# An antibody Fv against a C2 NT-type domain-containing protein

The starting design was an antibody Fv modelled against a C2 NT-type domain-containing protein from commelinids, with its heavy chain over helices and loops and its light chain mostly along strands. All structures and outcomes here were computed, and none was measured.

Target sequence: MFKLHRYRSDRFGEKVEFKLSNLQAVKVPRGWDKLLLSIVSVESGKTIARTGRATVRSGNCQWTETESIWVSQDDASKELEECRFKIVVSPASSRSVVIGEVTLNLADYLSSGETGPLLLPLKKCDSGTTLQVKITRLSKKISLTRF

Starting design: VH: EVQLQQSGAELVKPGASVKLSCTASGFTITGYVMHWVKQRPEQGLEWIGRINPYSGNTKYDPKFQGKATITADTSSNTAYLQLSSLTSEDTAVYYCARLQGEYYWGQGTTLTVSS VL: DIVLTQSQKFMSTSVGDRVSVTCKASQNVEGFFAWYQQKPGQSPKALIYSALNRQSGVPDRFTGSGSGTDFTLTISNVQSEDLAEYFCQQKFSSIVTFGGGTKLEIK

Numbering is sequential along each chain. Binder residues are labelled heavy or light, and all others belong to the target.

Heavy Val33, Arg50, Asn52 and Tyr54 gathered around target Leu80 and Glu81, while heavy Gln100 and Gly101 hydrogen-bonded to the target backbone. Light CDR1 lay against the strand carrying Thr103, and light CDR2 against the strand from Leu118 to Pro121. Salt bridges joined heavy Arg50 to Glu81, light Glu30 to Lys123 and light Lys91 to Asp108.

Each variant was made from and compared with the baseline, meaning the best design up to that point.

## Heavy CDR3 and the aromatic contacts

The heavy Gln100→Asn/light Phe92→Trp variant was predicted to bind about as well as the start, which remained the baseline. The shorter amide in heavy CDR3 kept the hydrogen bond to the Ala107 backbone but no longer reached Leu80. In light CDR3, tryptophan kept the backbone bond to Arg84 and added packing against Arg84 and Thr103, so a gain may have offset a loss.

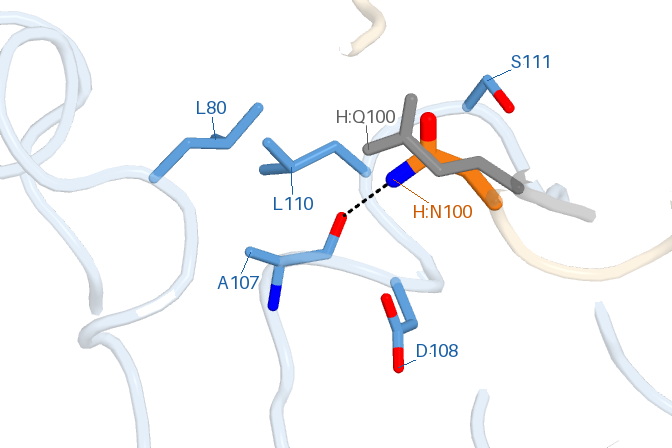
Heavy Gln100→Asn near target Leu80, Ala107 and Asp108, with the old side chain gray, the new one orange and target residues blue. In every panel, a dashed line is a polar contact in that particular model; the text follows the consensus of the predictions, so the two can differ.

Taken as a pair, heavy Tyr32→Phe/light Phe32→Tyr appeared to disfavor predicted binding strongly and was dropped. Removing the hydroxyl in heavy CDR1 cost the hydrogen bond to Ser111. Adding one in light CDR1 brought bonds to the backbone of Thr103 and Asn105, but the ring stopped resting against Arg84 and Thr103. Either loss could have been responsible.

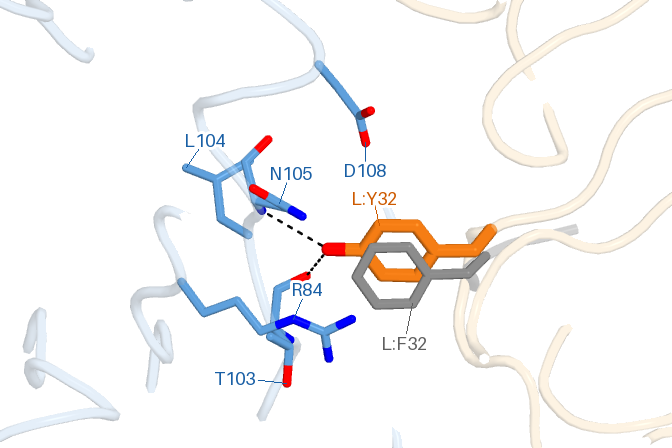
Light Phe32→Tyr beside target Arg84, Thr103 and Asn105.

Heavy Tyr54→Lys/light Gln55→His was expected to improve binding and became the baseline. In heavy CDR2, lysine kept the tyrosine's contact with Leu80 but not with Ser77. Light position 55, in CDR2, had no lasting contact before or after. The contacts did not explain the gain.

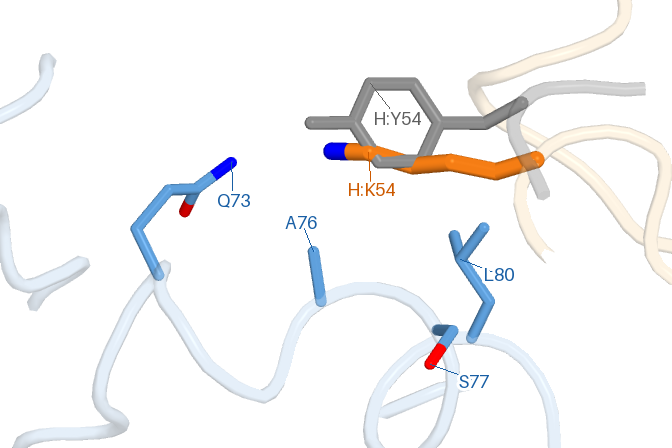
Heavy Tyr54→Lys near target Ala76, Ser77 and Leu80.

With heavy Gln100→Gly/heavy Gly101→Gln, the modelled binder held the target far less firmly, and the baseline stood. Glycine gave up the glutamine's hydrogen bonds to the backbone of Leu80 and Ala107. The new glutamine next door kept the backbone bond to Asp108 and lay against Tyr109 and Thr115, which apparently did not compensate. Heavy Asn52 also lost its bond to Ser77.

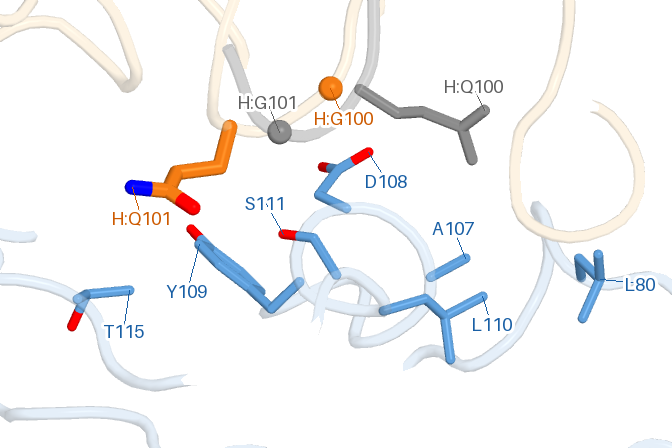
Heavy Gln100→Gly/heavy Gly101→Gln with target Leu80, Ala107, Asp108, Tyr109 and Thr115.

## The Thr103 strand and the Leu80–Glu81 patch

Light Glu30→Asp/light Gly31→Val strengthened the predicted interaction, and both CDR1 replacements were carried forward. Aspartate preserved the hydrogen bonds to Thr103 and the salt bridge to Lys123 while settling against Val102 and Thr103. Where glycine had made no steady contact, valine met Val102 and Pro121. Covering this nonpolar patch plausibly helped, though neither replacement was tested alone.

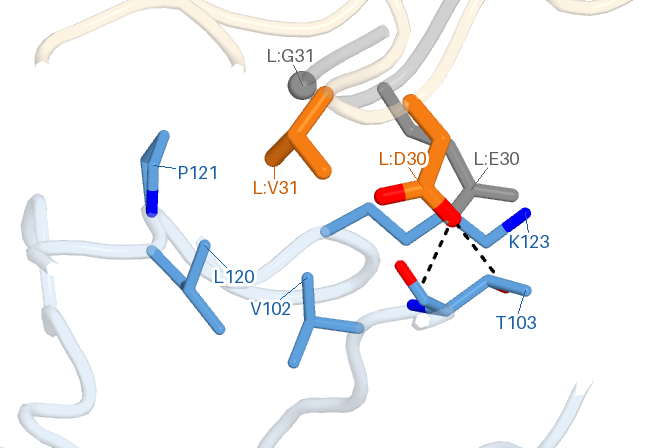
Light Glu30→Asp/light Gly31→Val beside target Val102, Thr103, Pro121 and Lys123.

The heavy Val33→Tyr/heavy Gln100→Gly variant was computed to bind worse and was not kept. The CDR1 tyrosine leaned on Leu80 where valine had touched Glu81, and the salt bridge from heavy Arg50 to Glu81 disappeared, perhaps displaced by the ring. Glycine again removed the bonds to Leu80 and Ala107.

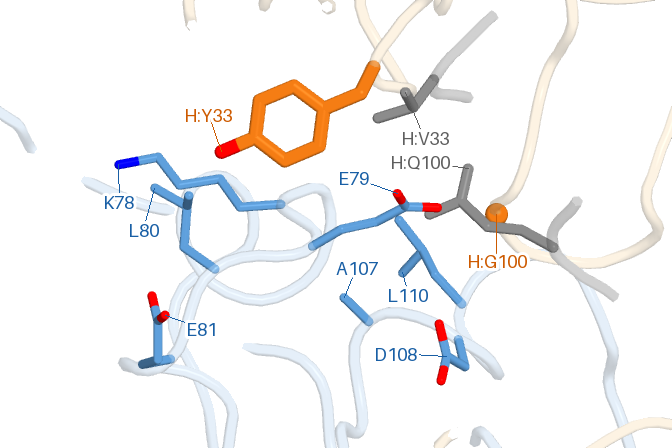
Heavy Val33→Tyr/heavy Gln100→Gly near target Leu80, Glu81 and Ala107.

Taken together, heavy Asn57→Asp/heavy Leu99→Ser appeared roughly neutral for predicted binding, leaving the baseline unchanged. The original residues, in CDR2 and CDR3, had only grazed Glu81 and Asp108 respectively. Aspartate placed a negative charge near Glu81, serine made no steady contact, and hydrogen bonds from heavy Asn52 to Glu81 and heavy Gln100 to Ala107 were lost. Why this cost so little was unclear.

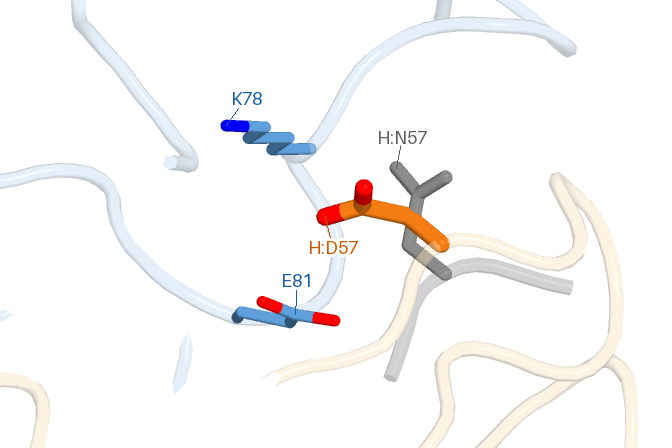
Heavy Asn57→Asp near target Lys78 and Glu81.

Heavy Gly101→Thr/light Asp30→Tyr was expected to leave binding about as it was, and was not adopted. Tyrosine merely brushed Thr103, giving up the aspartate's hydrogen bonds and its salt bridge to Lys123. Threonine retained the backbone bond to Asp108 and added hydrogen bonds to that residue's backbone and to Ser111. Those additions, with new packing elsewhere, may have balanced the loss.

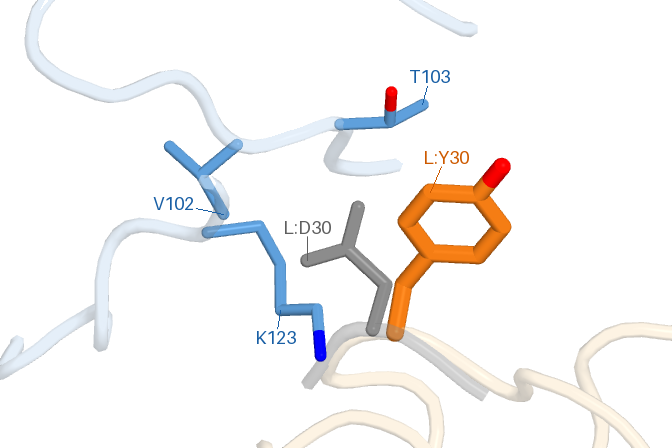
Light Asp30→Tyr beside target Val102, Thr103 and Lys123.

With heavy Val33→Ile/light Tyr49→Gln, the binder was predicted to hold the target more firmly, and this became the baseline. Isoleucine, slightly longer than valine, reached Leu80 while staying against Glu81. Nearby, heavy Gly31 gained a backbone hydrogen bond to Ser111, and heavy Tyr32 packed against that serine. The light framework replacement gave up a contact with Leu118, making isoleucine the likelier, though unproven, source of the gain.

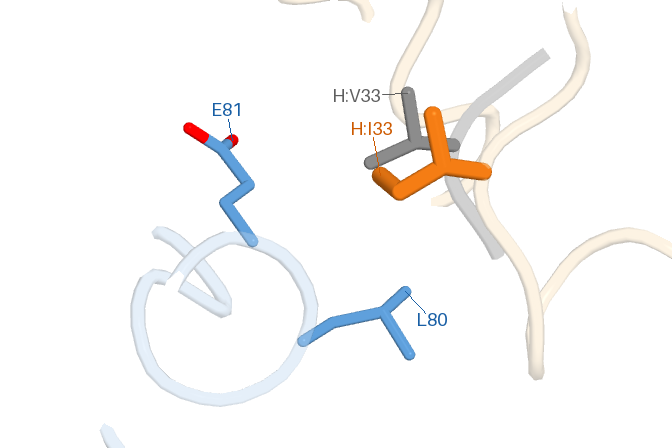
Heavy Val33→Ile beside target Leu80 and Glu81.

## The Ser111 loop and the Leu118–Pro121 strand

Heavy Gly101→Asn/light Val31→Thr weakened the computed interaction and was set aside. Asparagine added bonds to the backbone of Leu110 and Ser111, but heavy Gly31 and heavy Tyr32 lost their hold on Ser111. Threonine resembles valine in shape but is more polar, and it kept Pro121 while losing Val102 and Leu120. That suggested a preference for a nonpolar side chain there.

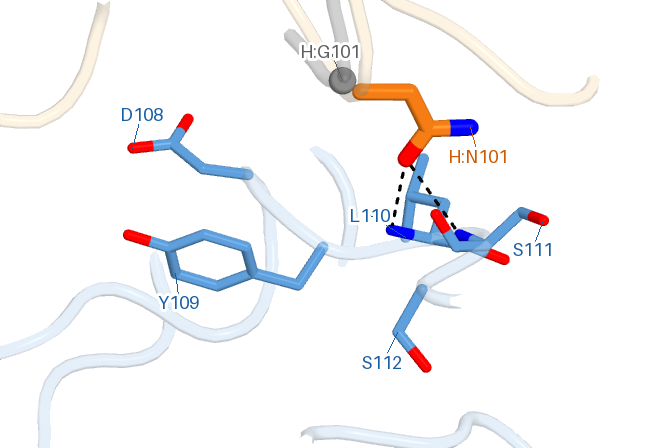
Heavy Gly101→Asn near target Asp108, Leu110 and Ser111.

The heavy Tyr32→Asp/light Asn53→Phe variant was predicted to bind far worse and was discarded. In the baseline, the tyrosine had rested on Ser111, while the CDR2 asparagine had touched Leu118 and hydrogen-bonded to the Leu119 backbone. The variant could not be placed reliably on the target, so its contacts were unknown. Chemically, aspartate lacks the ring's packing surface, and a phenylalanine side chain cannot replace an amide's hydrogen bond.

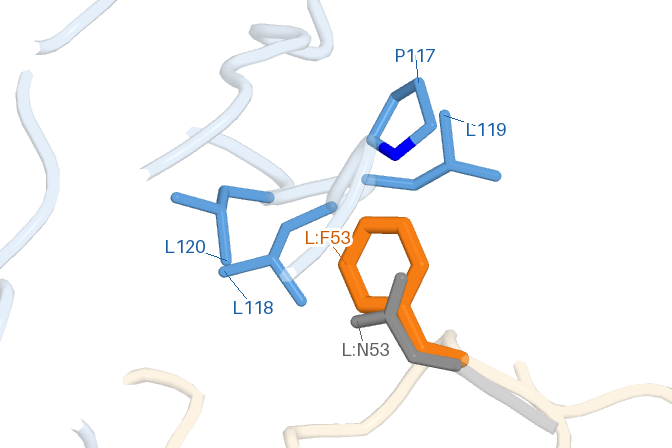
Light Asn53→Phe, laid onto the baseline pose, near target Leu118 and Leu119.

## Around Glu81 and Asp108

As a pair, heavy Asn52→Ser/light Lys91→Glu appeared to disfavor modelled binding strongly, so the baseline stayed. Serine, probably too short, lost the CDR2 asparagine's bonds to Glu81 and the Ser77 backbone, and neighboring heavy chain contacts loosened. Reversing the charge in light CDR3 removed the salt bridge to Asp108, with only a backbone bond to Arg84 in its place.

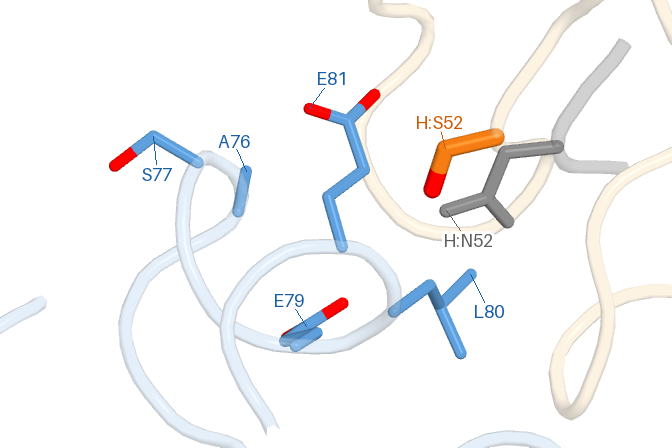
Heavy Asn52→Ser near target Ser77, Leu80 and Glu81.

Heavy Gly31→Ala/light Lys91→Asp was expected to weaken binding and was not carried forward. Alanine preserved the CDR1 backbone bond to Ser111, whereas aspartate lost the salt bridge to Asp108 and only skimmed Arg84. The lost charge pairing was the likelier cause, consistent with the glutamate variant.

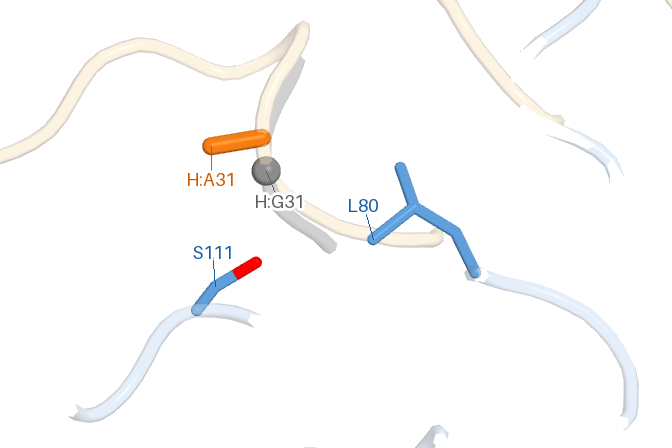
Heavy Gly31→Ala near target Leu80 and Ser111.

With heavy Arg50→Asn/light Asp30→Tyr, the modelled binder held the target far less firmly, and the pair was dropped. The salt bridges to Glu81 and Lys123 vanished, despite some new light chain contacts elsewhere. The same tyrosine had been tolerated alongside heavy Gly101→Thr, which pointed to the loss of the CDR2 arginine, although the threonine may have masked a cost.

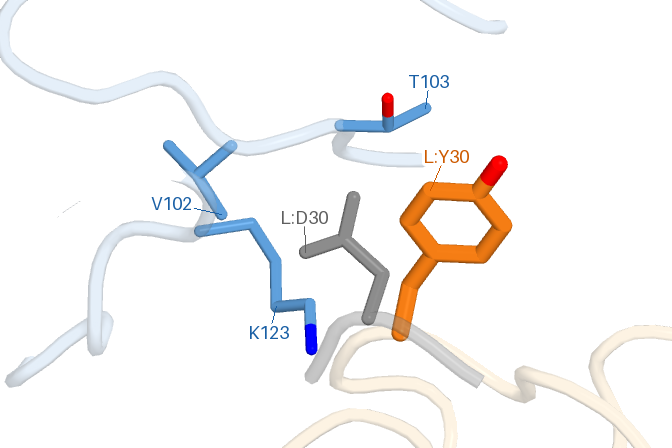
Light Asp30→Tyr with target Val102, Thr103 and Lys123.

## The whole interface

The best design combined heavy Val33→Ile/heavy Tyr54→Lys with light Glu30→Asp/light Gly31→Val/light Tyr49→Gln/light Gln55→His. It was predicted to bind far better than the start, and its interface was modelled with confidence.

Final design: VH: EVQLQQSGAELVKPGASVKLSCTASGFTITGYIMHWVKQRPEQGLEWIGRINPKSGNTKYDPKFQGKATITADTSSNTAYLQLSSLTSEDTAVYYCARLQGEYYWGQGTTLTVSS VL: DIVLTQSQKFMSTSVGDRVSVTCKASQNVDVFFAWYQQKPGQSPKALIQSALNRHSGVPDRFTGSGSGTDFTLTISNVQSEDLAEYFCQQKFSSIVTFGGGTKLEIK

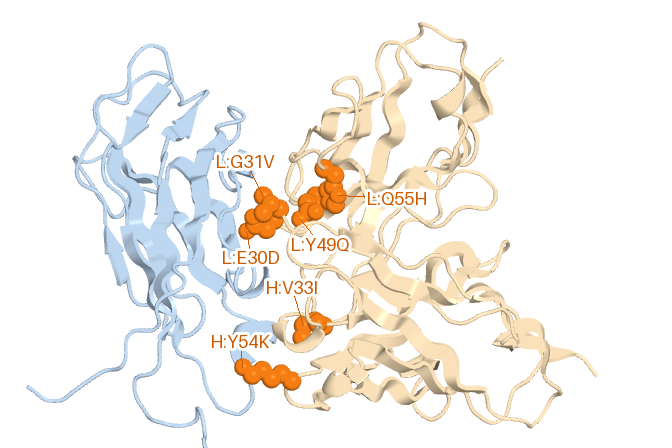
The final complex, with the target pale blue, the binder pale orange and side chains that differ from the start as orange spheres.

The predictions favored positive charges at heavy 50 and light 91, facing Glu81 and Asp108, and amides at heavy 52, heavy 100 and light 53 that could bond to the target backbone. They also favored branched nonpolar side chains: isoleucine at heavy 33 against Leu80 and Glu81, and valine at light 31 over Val102, Leu120 and Pro121. The best design kept tyrosine at heavy 32, phenylalanine at light 32 and glycine at heavy 101. Aspartate at light 30 suited Thr103 and Lys123, though it was not always essential.

Because replacements came in pairs, these preferences remained inferences. On that footing, the predictions argued against an acid at light 91, glycine at heavy 100, a bulky ring at heavy 33, a polar side chain at light 31, and giving up heavy Arg50.